# Recognizing an aromatic surface on archaeal ACR

The binder in this study covers a stretch of surface loops on ACR, a protein from Archaea. The patch is rich in phenylalanine, with other nonpolar side chains and a few polar ones among the rings. The binder is an 87-residue miniprotein with four helices.

Target sequence: MIRNKTSKKVLARNLKHCHSAWAKGLGCMFTFSMKHALIFHFKKQAYADLHMFFVFHPIDVLWLDGKKRVVDLEKKLLPFTYRSARCKSKFVLEFEPGTIQKTRTKLGDLIYFANNA

Starting binder sequence: SLEEEILDALNNFLYKVMPEEAREELAEEVAEELLEIAEENPEGLIDMLKEARDYVKNSPDYKSESEKEAAIALLEVMLEIAEEAAQ

Backbone model:
């Protein structure tokens, strides 16, 4: 489960941790809907650019710092697009489109998810 | 080979939408995924590519017409490859 602790809303009930993956957006590749949210882990804070290559549906994205605070977000990142990171982040979370709006998630919000290394 | 056809199509697409930084490693990973899907469920892959093409064609939310057209062209080439592989 992923929760926005600031807005007190659930962002997703099902999640998959991606540690060996890349920050290229491949976690949703060859999908037409989000079956679960994705959490990409980085060893060090880095600029995590995203690619929507062969992702056939929009997604919502959160970039988090090491304290799991939202440092950047994107509503409805479109298929076959490229999104440059604007801030260094330690985690990137991907959700079904509309999640950010429904949960009223904003910059600086504190996010909770269990660490599953 | 089937893999070479897929890699050629992917590299041509990436070059158009990500100039200067074509991602060979990304194309190879995507090609491997496509080959696994085609081997396990060739009709499912064809259905997914058709749905994706229709989604892209009908979506009002694409960044530019150039990127939309490039995505459609890639999906049509991939459909031809997948249909030929499935006989």

All structures and effects on binding described here are computational predictions, not measurements. Each candidate is built on the best design so far, called the reference, and compared with it. Substitutions are always in the binder, and the residues they contact belong to the target.

## 1. Leu10His/Ala71Met

Leu10, in helix 1, rests against the target's Phe54, and Ala71, in helix 4, against Phe80. Predicted binding is much weaker, and the starting design remains the reference. The candidate has no reliable placement on the target. Histidine may be too polar for its site, or methionine too long for the space alanine fills.

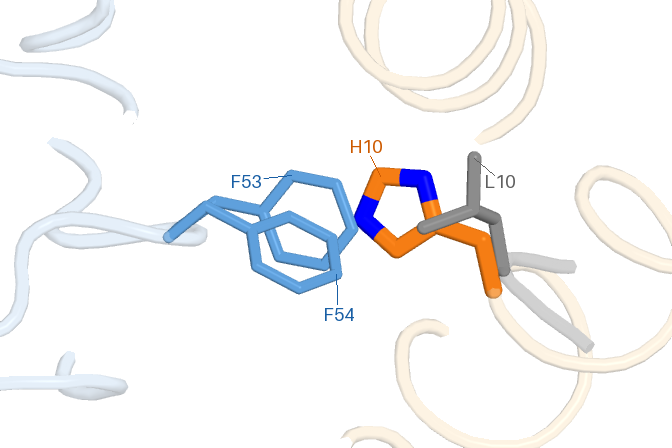
Leu10His near target Phe53 and Phe54, overlaid on the reference pose, with the old side chain gray, the new one orange and target residues blue. Each close-up shows one of several predicted models, with close polar atoms joined by dashes; a bond that most other predictions lack is treated as absent in the text.

## 2. Phe13Met/Glu33Gln/Ala71Val

Phe13 spans the target's Phe53 and Phe80, Glu33 lies against Phe30, and Ala71 meets Phe80. Predicted binding is reduced, and the binding mode becomes uncertain. Losing a ring that bridges target rings could be responsible, as could crowding at position 71, where both larger residues have accompanied a decline.

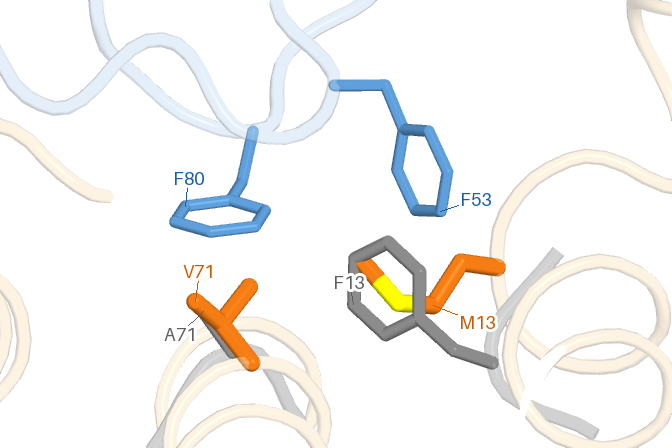
Phe13Met and Ala71Val with target Phe53 and Phe80, overlaid on the reference pose.

## 3. Met18Ser/Val30Met

Met18, in a loop, touches the target's Tyr82, while Val30, in helix 2, touches Met29 and Phe54. Predicted binding is essentially unchanged, so neither substitution is kept. Ser18 still reaches Tyr82, and Met30 trades Met29 for Phe53. The binder's Leu26 gains Tyr82, but Leu10 loses Phe54 and Leu34 loses Phe30, so gains and losses may cancel.

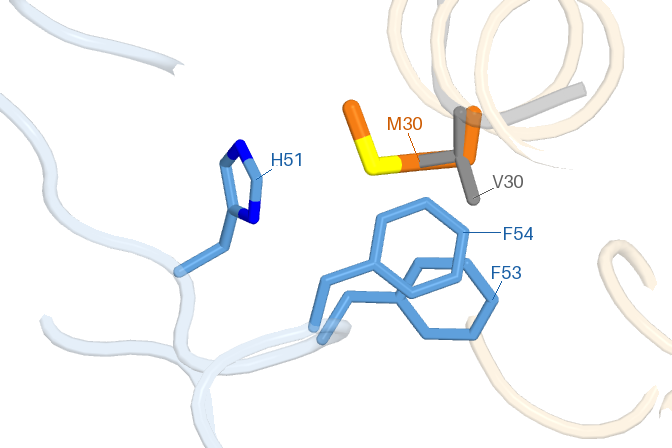
Val30Met with target His51, Phe53 and Phe54, the old binder overlaid on the new pose.

## 4. Glu51Arg/Tyr62Gln

Glu51, in helix 3, lies against the target's Phe32, and the loop residue Tyr62 against Pro79. The predicted effect is neutral, and the reference stands. Arg51 retains Phe32, Gln62 only grazes Leu78 and Pro79, and the binder's Lys63 picks up Thr81. Tolerance of the charge reversal suggests that position 51 works mainly through its carbon stem.

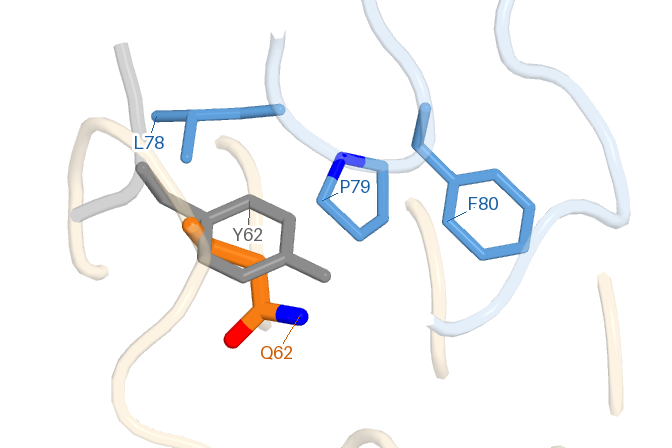
Tyr62Gln beside target Leu78, Pro79 and Phe80.

## 5. Leu7Ala/Val30Trp

Leu7 has no lasting contact with the target, whereas Val30 sits against Met29 and Phe54. The pair is expected to reduce affinity and is dropped. No dependable pose emerges. Tryptophan may be too bulky for this site, or shortening Leu7 may loosen the binder's own fold.

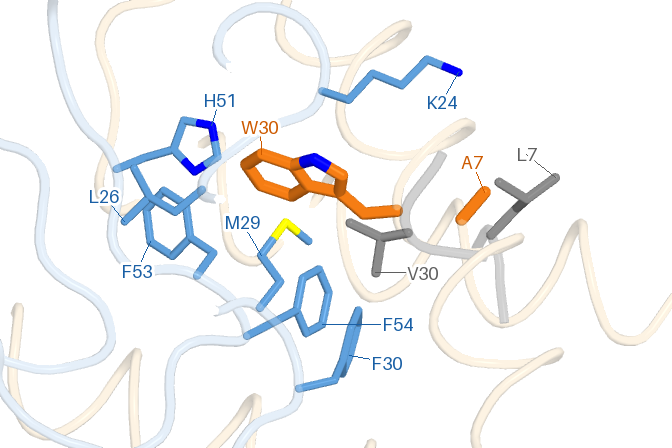
Val30Trp and Leu7Ala, shown with target residues including Met29, Phe30, Phe53 and Phe54.

## 6. Tyr55Met/Tyr62Trp

Tyr55 covers the target's Phe56, Pro58 and Pro79, and Tyr62 also meets Pro79. This candidate ranks lower in predicted binding, with an unresolved placement. Aromatic faces stack well on proline, so methionine may be a poor substitute at 55, although the larger ring at 62 could also interfere.

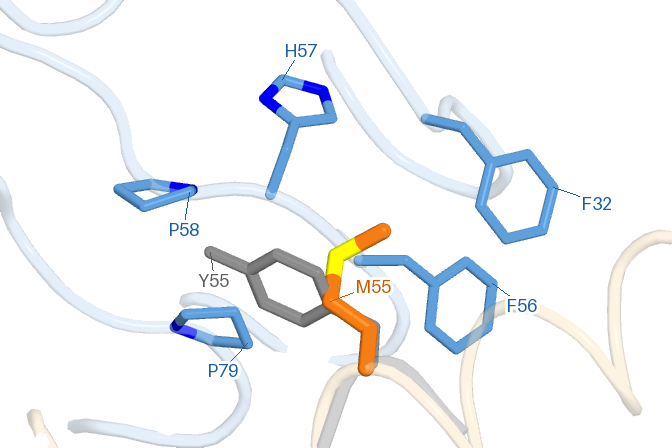
Tyr55Met near target Phe56, Pro58 and Pro79, overlaid on the reference pose.

## 7. Met48Leu/Asp61Leu

Met48 leans on the target's Phe32. Asp61, in a loop, touches Leu78 and forms a salt bridge with Lys76. The predicted effect is negative, and the complex is poorly defined. Leucine cannot pair with lysine's charge, and at 48 its branched shape may fit less readily than flexible methionine.

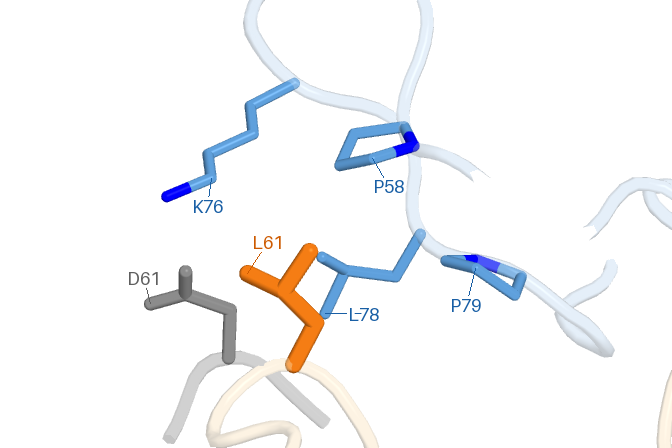
Asp61Leu near target Lys76 and Leu78, overlaid on the reference pose.

## 8. Glu29Leu/Glu51Val/Tyr62Phe

Glu29 brushes the target's Trp22 and Leu26, Glu51 contacts Phe32, and Tyr62 contacts Pro79. Predicted binding stays about level, and the starting design is retained. Leu29 makes no persistent contact, Val51 keeps Phe32, and Phe62 reaches Pro79 and Phe80. The binder's Leu49, Asp61 and Lys63 gain Phe30, Pro79 and Leu78, respectively, but the salt bridge to Lys76 disappears. Added packing may offset that loss.

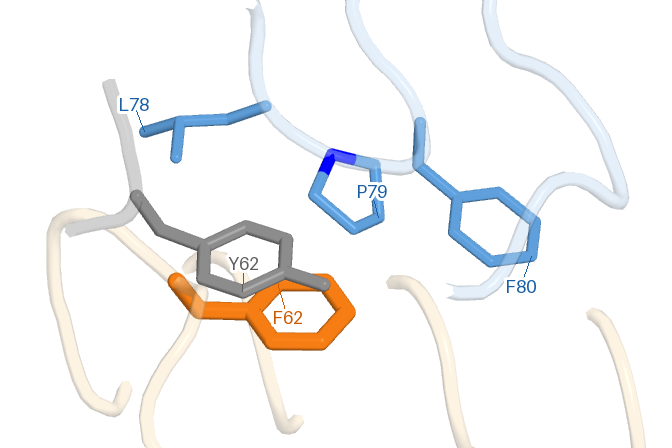
Tyr62Phe beside target Leu78, Pro79 and Phe80.

## 9. Tyr62Asn/Glu67Lys/Leu74Phe

Tyr62 rests on the target's Pro79. In helix 4, Glu67 skims Thr81, and Leu74 skims Phe54 and Phe80. Predicted binding is sharply reduced, leaving no trustworthy pose. Position 62 has already accepted a polar residue, so crowding by Phe74 or the charge reversal at 67 may matter more, though none is tested alone.

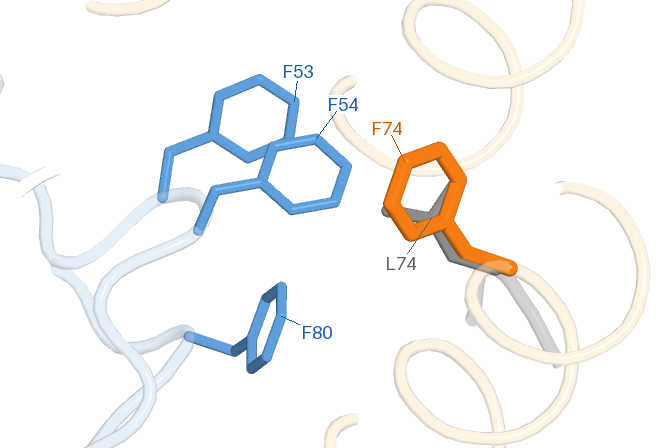
Leu74Phe near target Phe53, Phe54 and Phe80, overlaid on the reference pose.

## 10. Leu14Phe/Glu51Arg

Leu14, in helix 1, contacts the target's Phe53, and Glu51 contacts Phe32. Predicted binding is improved, and this candidate becomes the reference. Both new residues keep the same partners. Phe14 may offer Phe53 a broader, ring-to-ring contact, while arginine can lay its flat, charged end on an aromatic face. Arg51 appeared in neutral candidate 4, which hints at Phe14 without isolating it.

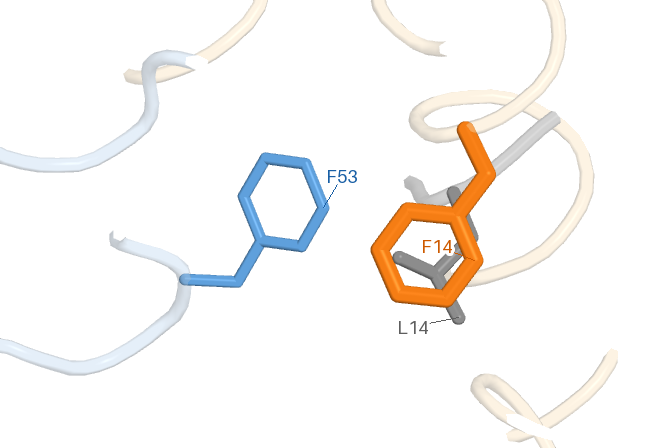
Leu14Phe beside target Phe53.

## 11. Leu34Asn/Ile37Lys

In helix 2 of the new reference, Leu34 touches the target's Phe30 and Phe54, and Ile37 touches Phe30. The predicted effect is strongly negative, and the pair is discarded. The binder finds no settled position. Either substitution could disturb the nonpolar cover over Phe30.

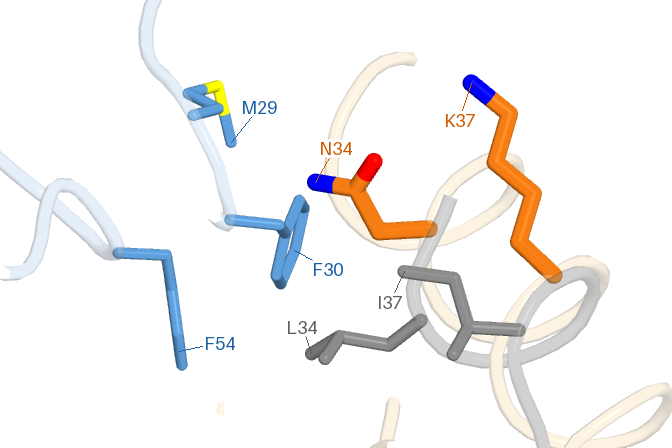
Leu34Asn and Ile37Lys near target Met29, Phe30 and Phe54, overlaid on the reference pose.

## 12. Asp61Glu/Leu74Met

Asp61 pairs with the target's Lys76 and touches Leu78, while Leu74 now lies against Phe54 and Phe80. Predicted binding is weaker, so the reference holds. Glu61 and Met74 preserve all these interactions, including the salt bridge, and the contacts do not explain the decline.

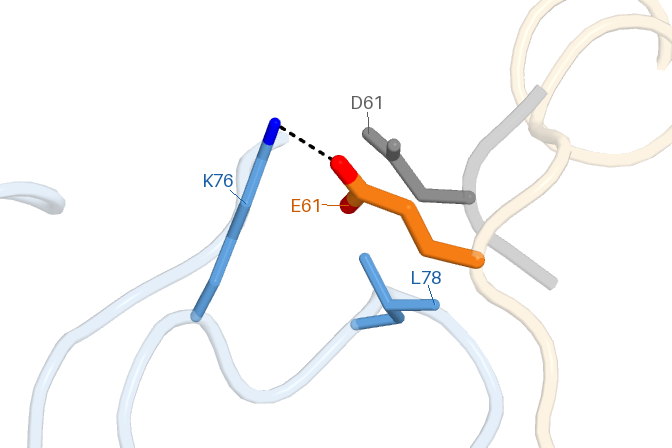
Asp61Glu beside target Lys76 and Leu78.

## 13. Arg23Ile/Leu26Tyr/Leu74Asp

The loop residue Arg23 has no regular partner on the target. The binder's Leu26 meets His51 and Phe53, and Leu74 meets Phe54 and Phe80. The combination is expected to reduce affinity greatly, and its pose is indeterminate. Burying aspartate against phenylalanines is probably costly, and Tyr26 may add crowding.

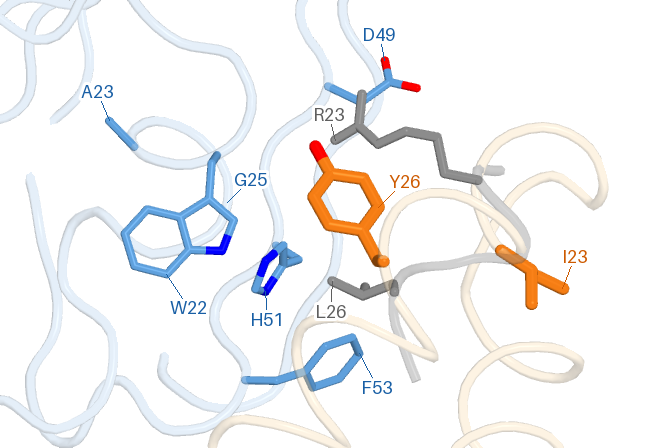
Leu26Tyr and Arg23Ile, shown with target residues including Trp22, His51 and Phe53.

## 14. Leu34Asn/Leu79Val

Leu34 contacts the target's Phe30 and Phe54, while Leu79, in helix 4, has no sustained contact. Predicted binding is stronger, and both substitutions enter the reference. Asn34 keeps leucine's partners, and Val79 stays off the interface. Elsewhere, the binder's Glu33 gains Met29, Leu49 and Met78 gain Phe54, and Tyr55 loses Pro58. A small repacking of the helices may explain the gain. The result also points to Lys37 as the likelier problem in candidate 11.

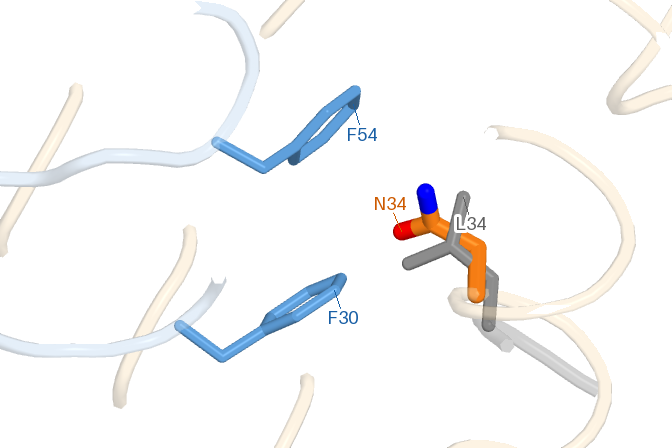
Leu34Asn beside target Phe30 and Phe54.

## 15. Glu25Pro/Ile37Lys

Glu25, in helix 2, makes no consistent target contact, and Ile37 lies against Phe30. The candidate ranks far lower in predicted binding and cannot be placed with confidence. Lysine again brings charge to a nonpolar contact, though proline could also distort the helix.

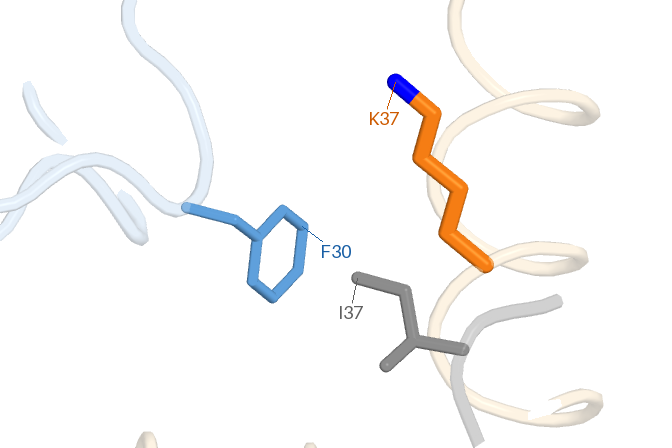
Ile37Lys near target Phe30, overlaid on the reference pose.

## 16. Met18Ser/Leu74Asp

Met18 now touches the target's Phe53 and Tyr82, and Leu74 touches Phe80. Predicted binding falls steeply, with no well-defined complex. Ser18 was tolerated in candidate 3, on an earlier background, whereas Asp74 has twice accompanied a large loss. A carboxylate beside Phe80 is the more plausible cause.

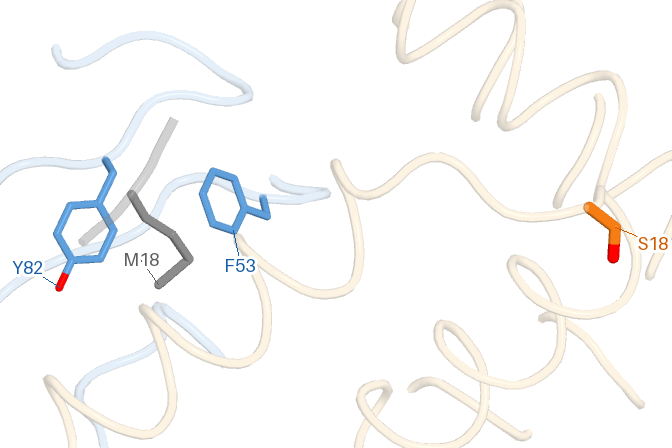
Met18Ser near target Phe53 and Tyr82, overlaid on the reference pose.

## 17. Tyr15Ala/Val30Leu/Glu33Ile

Tyr15 has no stable target contact. Val30 touches Met29 and Phe54, and Glu33 touches Met29 and Phe30. These substitutions are expected to enhance affinity, and all are carried forward. Leu30 adds Phe53 to valine's partners, Ile33 retains only Phe30, and Ala15 remains uninvolved, while the binder's Met78 loses Phe54. Leucine may fill its site better, and isoleucine removes a charge beside a ring, but their contributions cannot be separated.

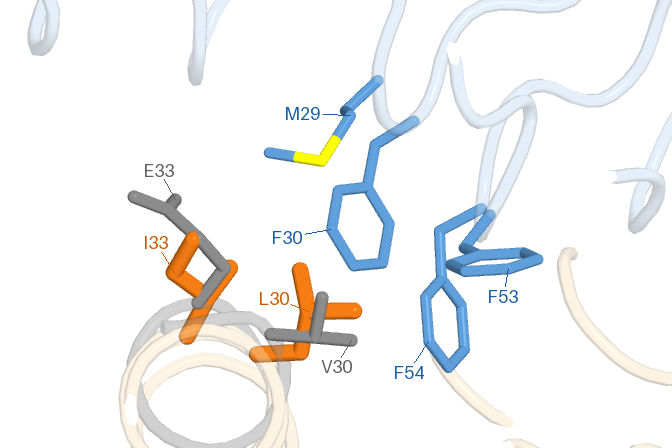
Val30Leu and Glu33Ile with target Met29, Phe30, Phe53 and Phe54.

## 18. Leu35Val/Met48Gln

Leu35 does not regularly engage the target, while Met48 now lies among Phe30, Phe32 and Phe56. Predicted binding is reduced, and the reference is unchanged. Gln48 keeps Phe32 and Phe56 and forms a hydrogen bond to the backbone of Phe30, and the binder's Met78 regains Phe54. The bond may not repay the burial of an amide, or Val35, though still off the interface, may weaken its helix.

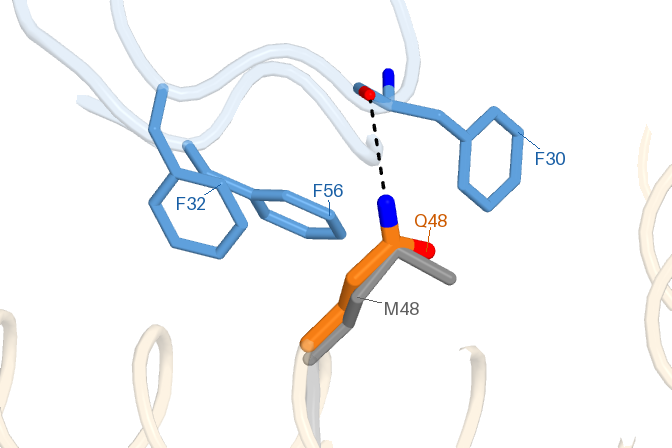
Met48Gln among target Phe30, Phe32 and Phe56.

## 19. Ile37Lys/Glu43Gln

Ile37 rests against the target's Phe30, and Glu43, in helix 3, has no enduring contact. Predicted binding is far weaker, and neither substitution is adopted. Lys37 still reaches Phe30, and Gln43 stays clear. The binder's Met78 gains Phe54, but Leu10 loses it, and Phe13 loses Phe53 and Phe80. Lysine may shift the binder enough to loosen helix 1. It has accompanied a large decline with every partner tried, making it the likely cause.

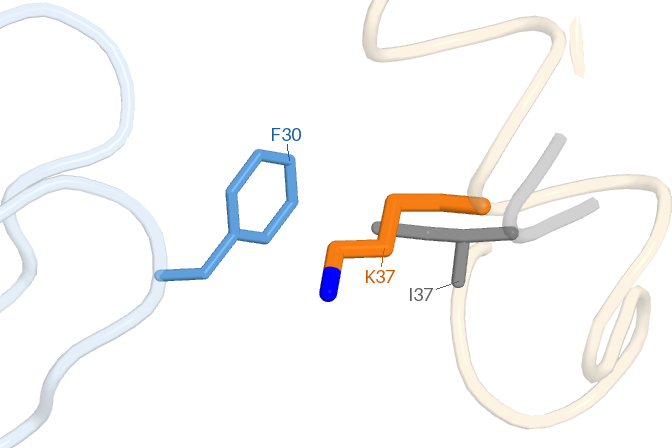
Ile37Lys beside target Phe30.

## The resulting design

Candidate 17 is the best overall, with a confidently modelled interface and much stronger predicted binding than the start. It carries Leu14Phe/Tyr15Ala/Val30Leu/Glu33Ile/Leu34Asn/Glu51Arg/Leu79Val.

Final binder sequence: SLEEEILDALNNFFAKVMPEEAREELAEELAEINLEIAEENPEGLIDMLKRARDYVKNSPDYKSESEKEAAIALLEVMVEIAEEAAQ

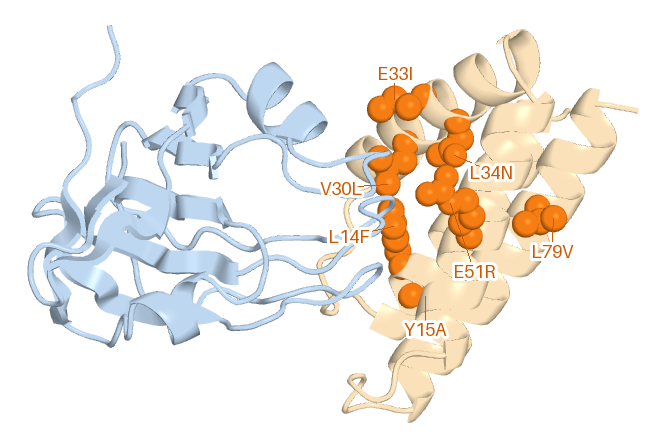
The final complex, with the target pale blue, the binder pale orange and side chains that differ from the start as orange spheres.

## What the target asks of a binder

The predictions favor close nonpolar cover of the target's phenylalanines. Binder Phe13 and Phe14 meet Phe53, helped by Val17, Met18 and Leu26, while leucines at 10, 30 and 49 meet Phe54. Isoleucines at 33 and 37 cover Phe30, where neutral Asn34 is also accepted. Flexible Met48 spans Phe30, Phe32 and Phe56, with Ala52 beside Phe56. Around Phe80, small Ala71 and leucines at 74 and 75 are favored.

Toward the edge, the predictions support Tyr55 against the target's Pro79 and Asp61 paired with Lys76. Positions 51 and 62 accept varied side chains, and in the final model Arg51 lies against Phe32 while Tyr62 forms a hydrogen bond to the backbone of Pro79.

The predictions argue most consistently against charge beside the rings at 37 and 74. With less certainty, since substitutions come in groups, they also disfavor tryptophan at 30, larger residues at 71, polar residues at 10 or 48, and loss of the aromatic rings at 13 and 55.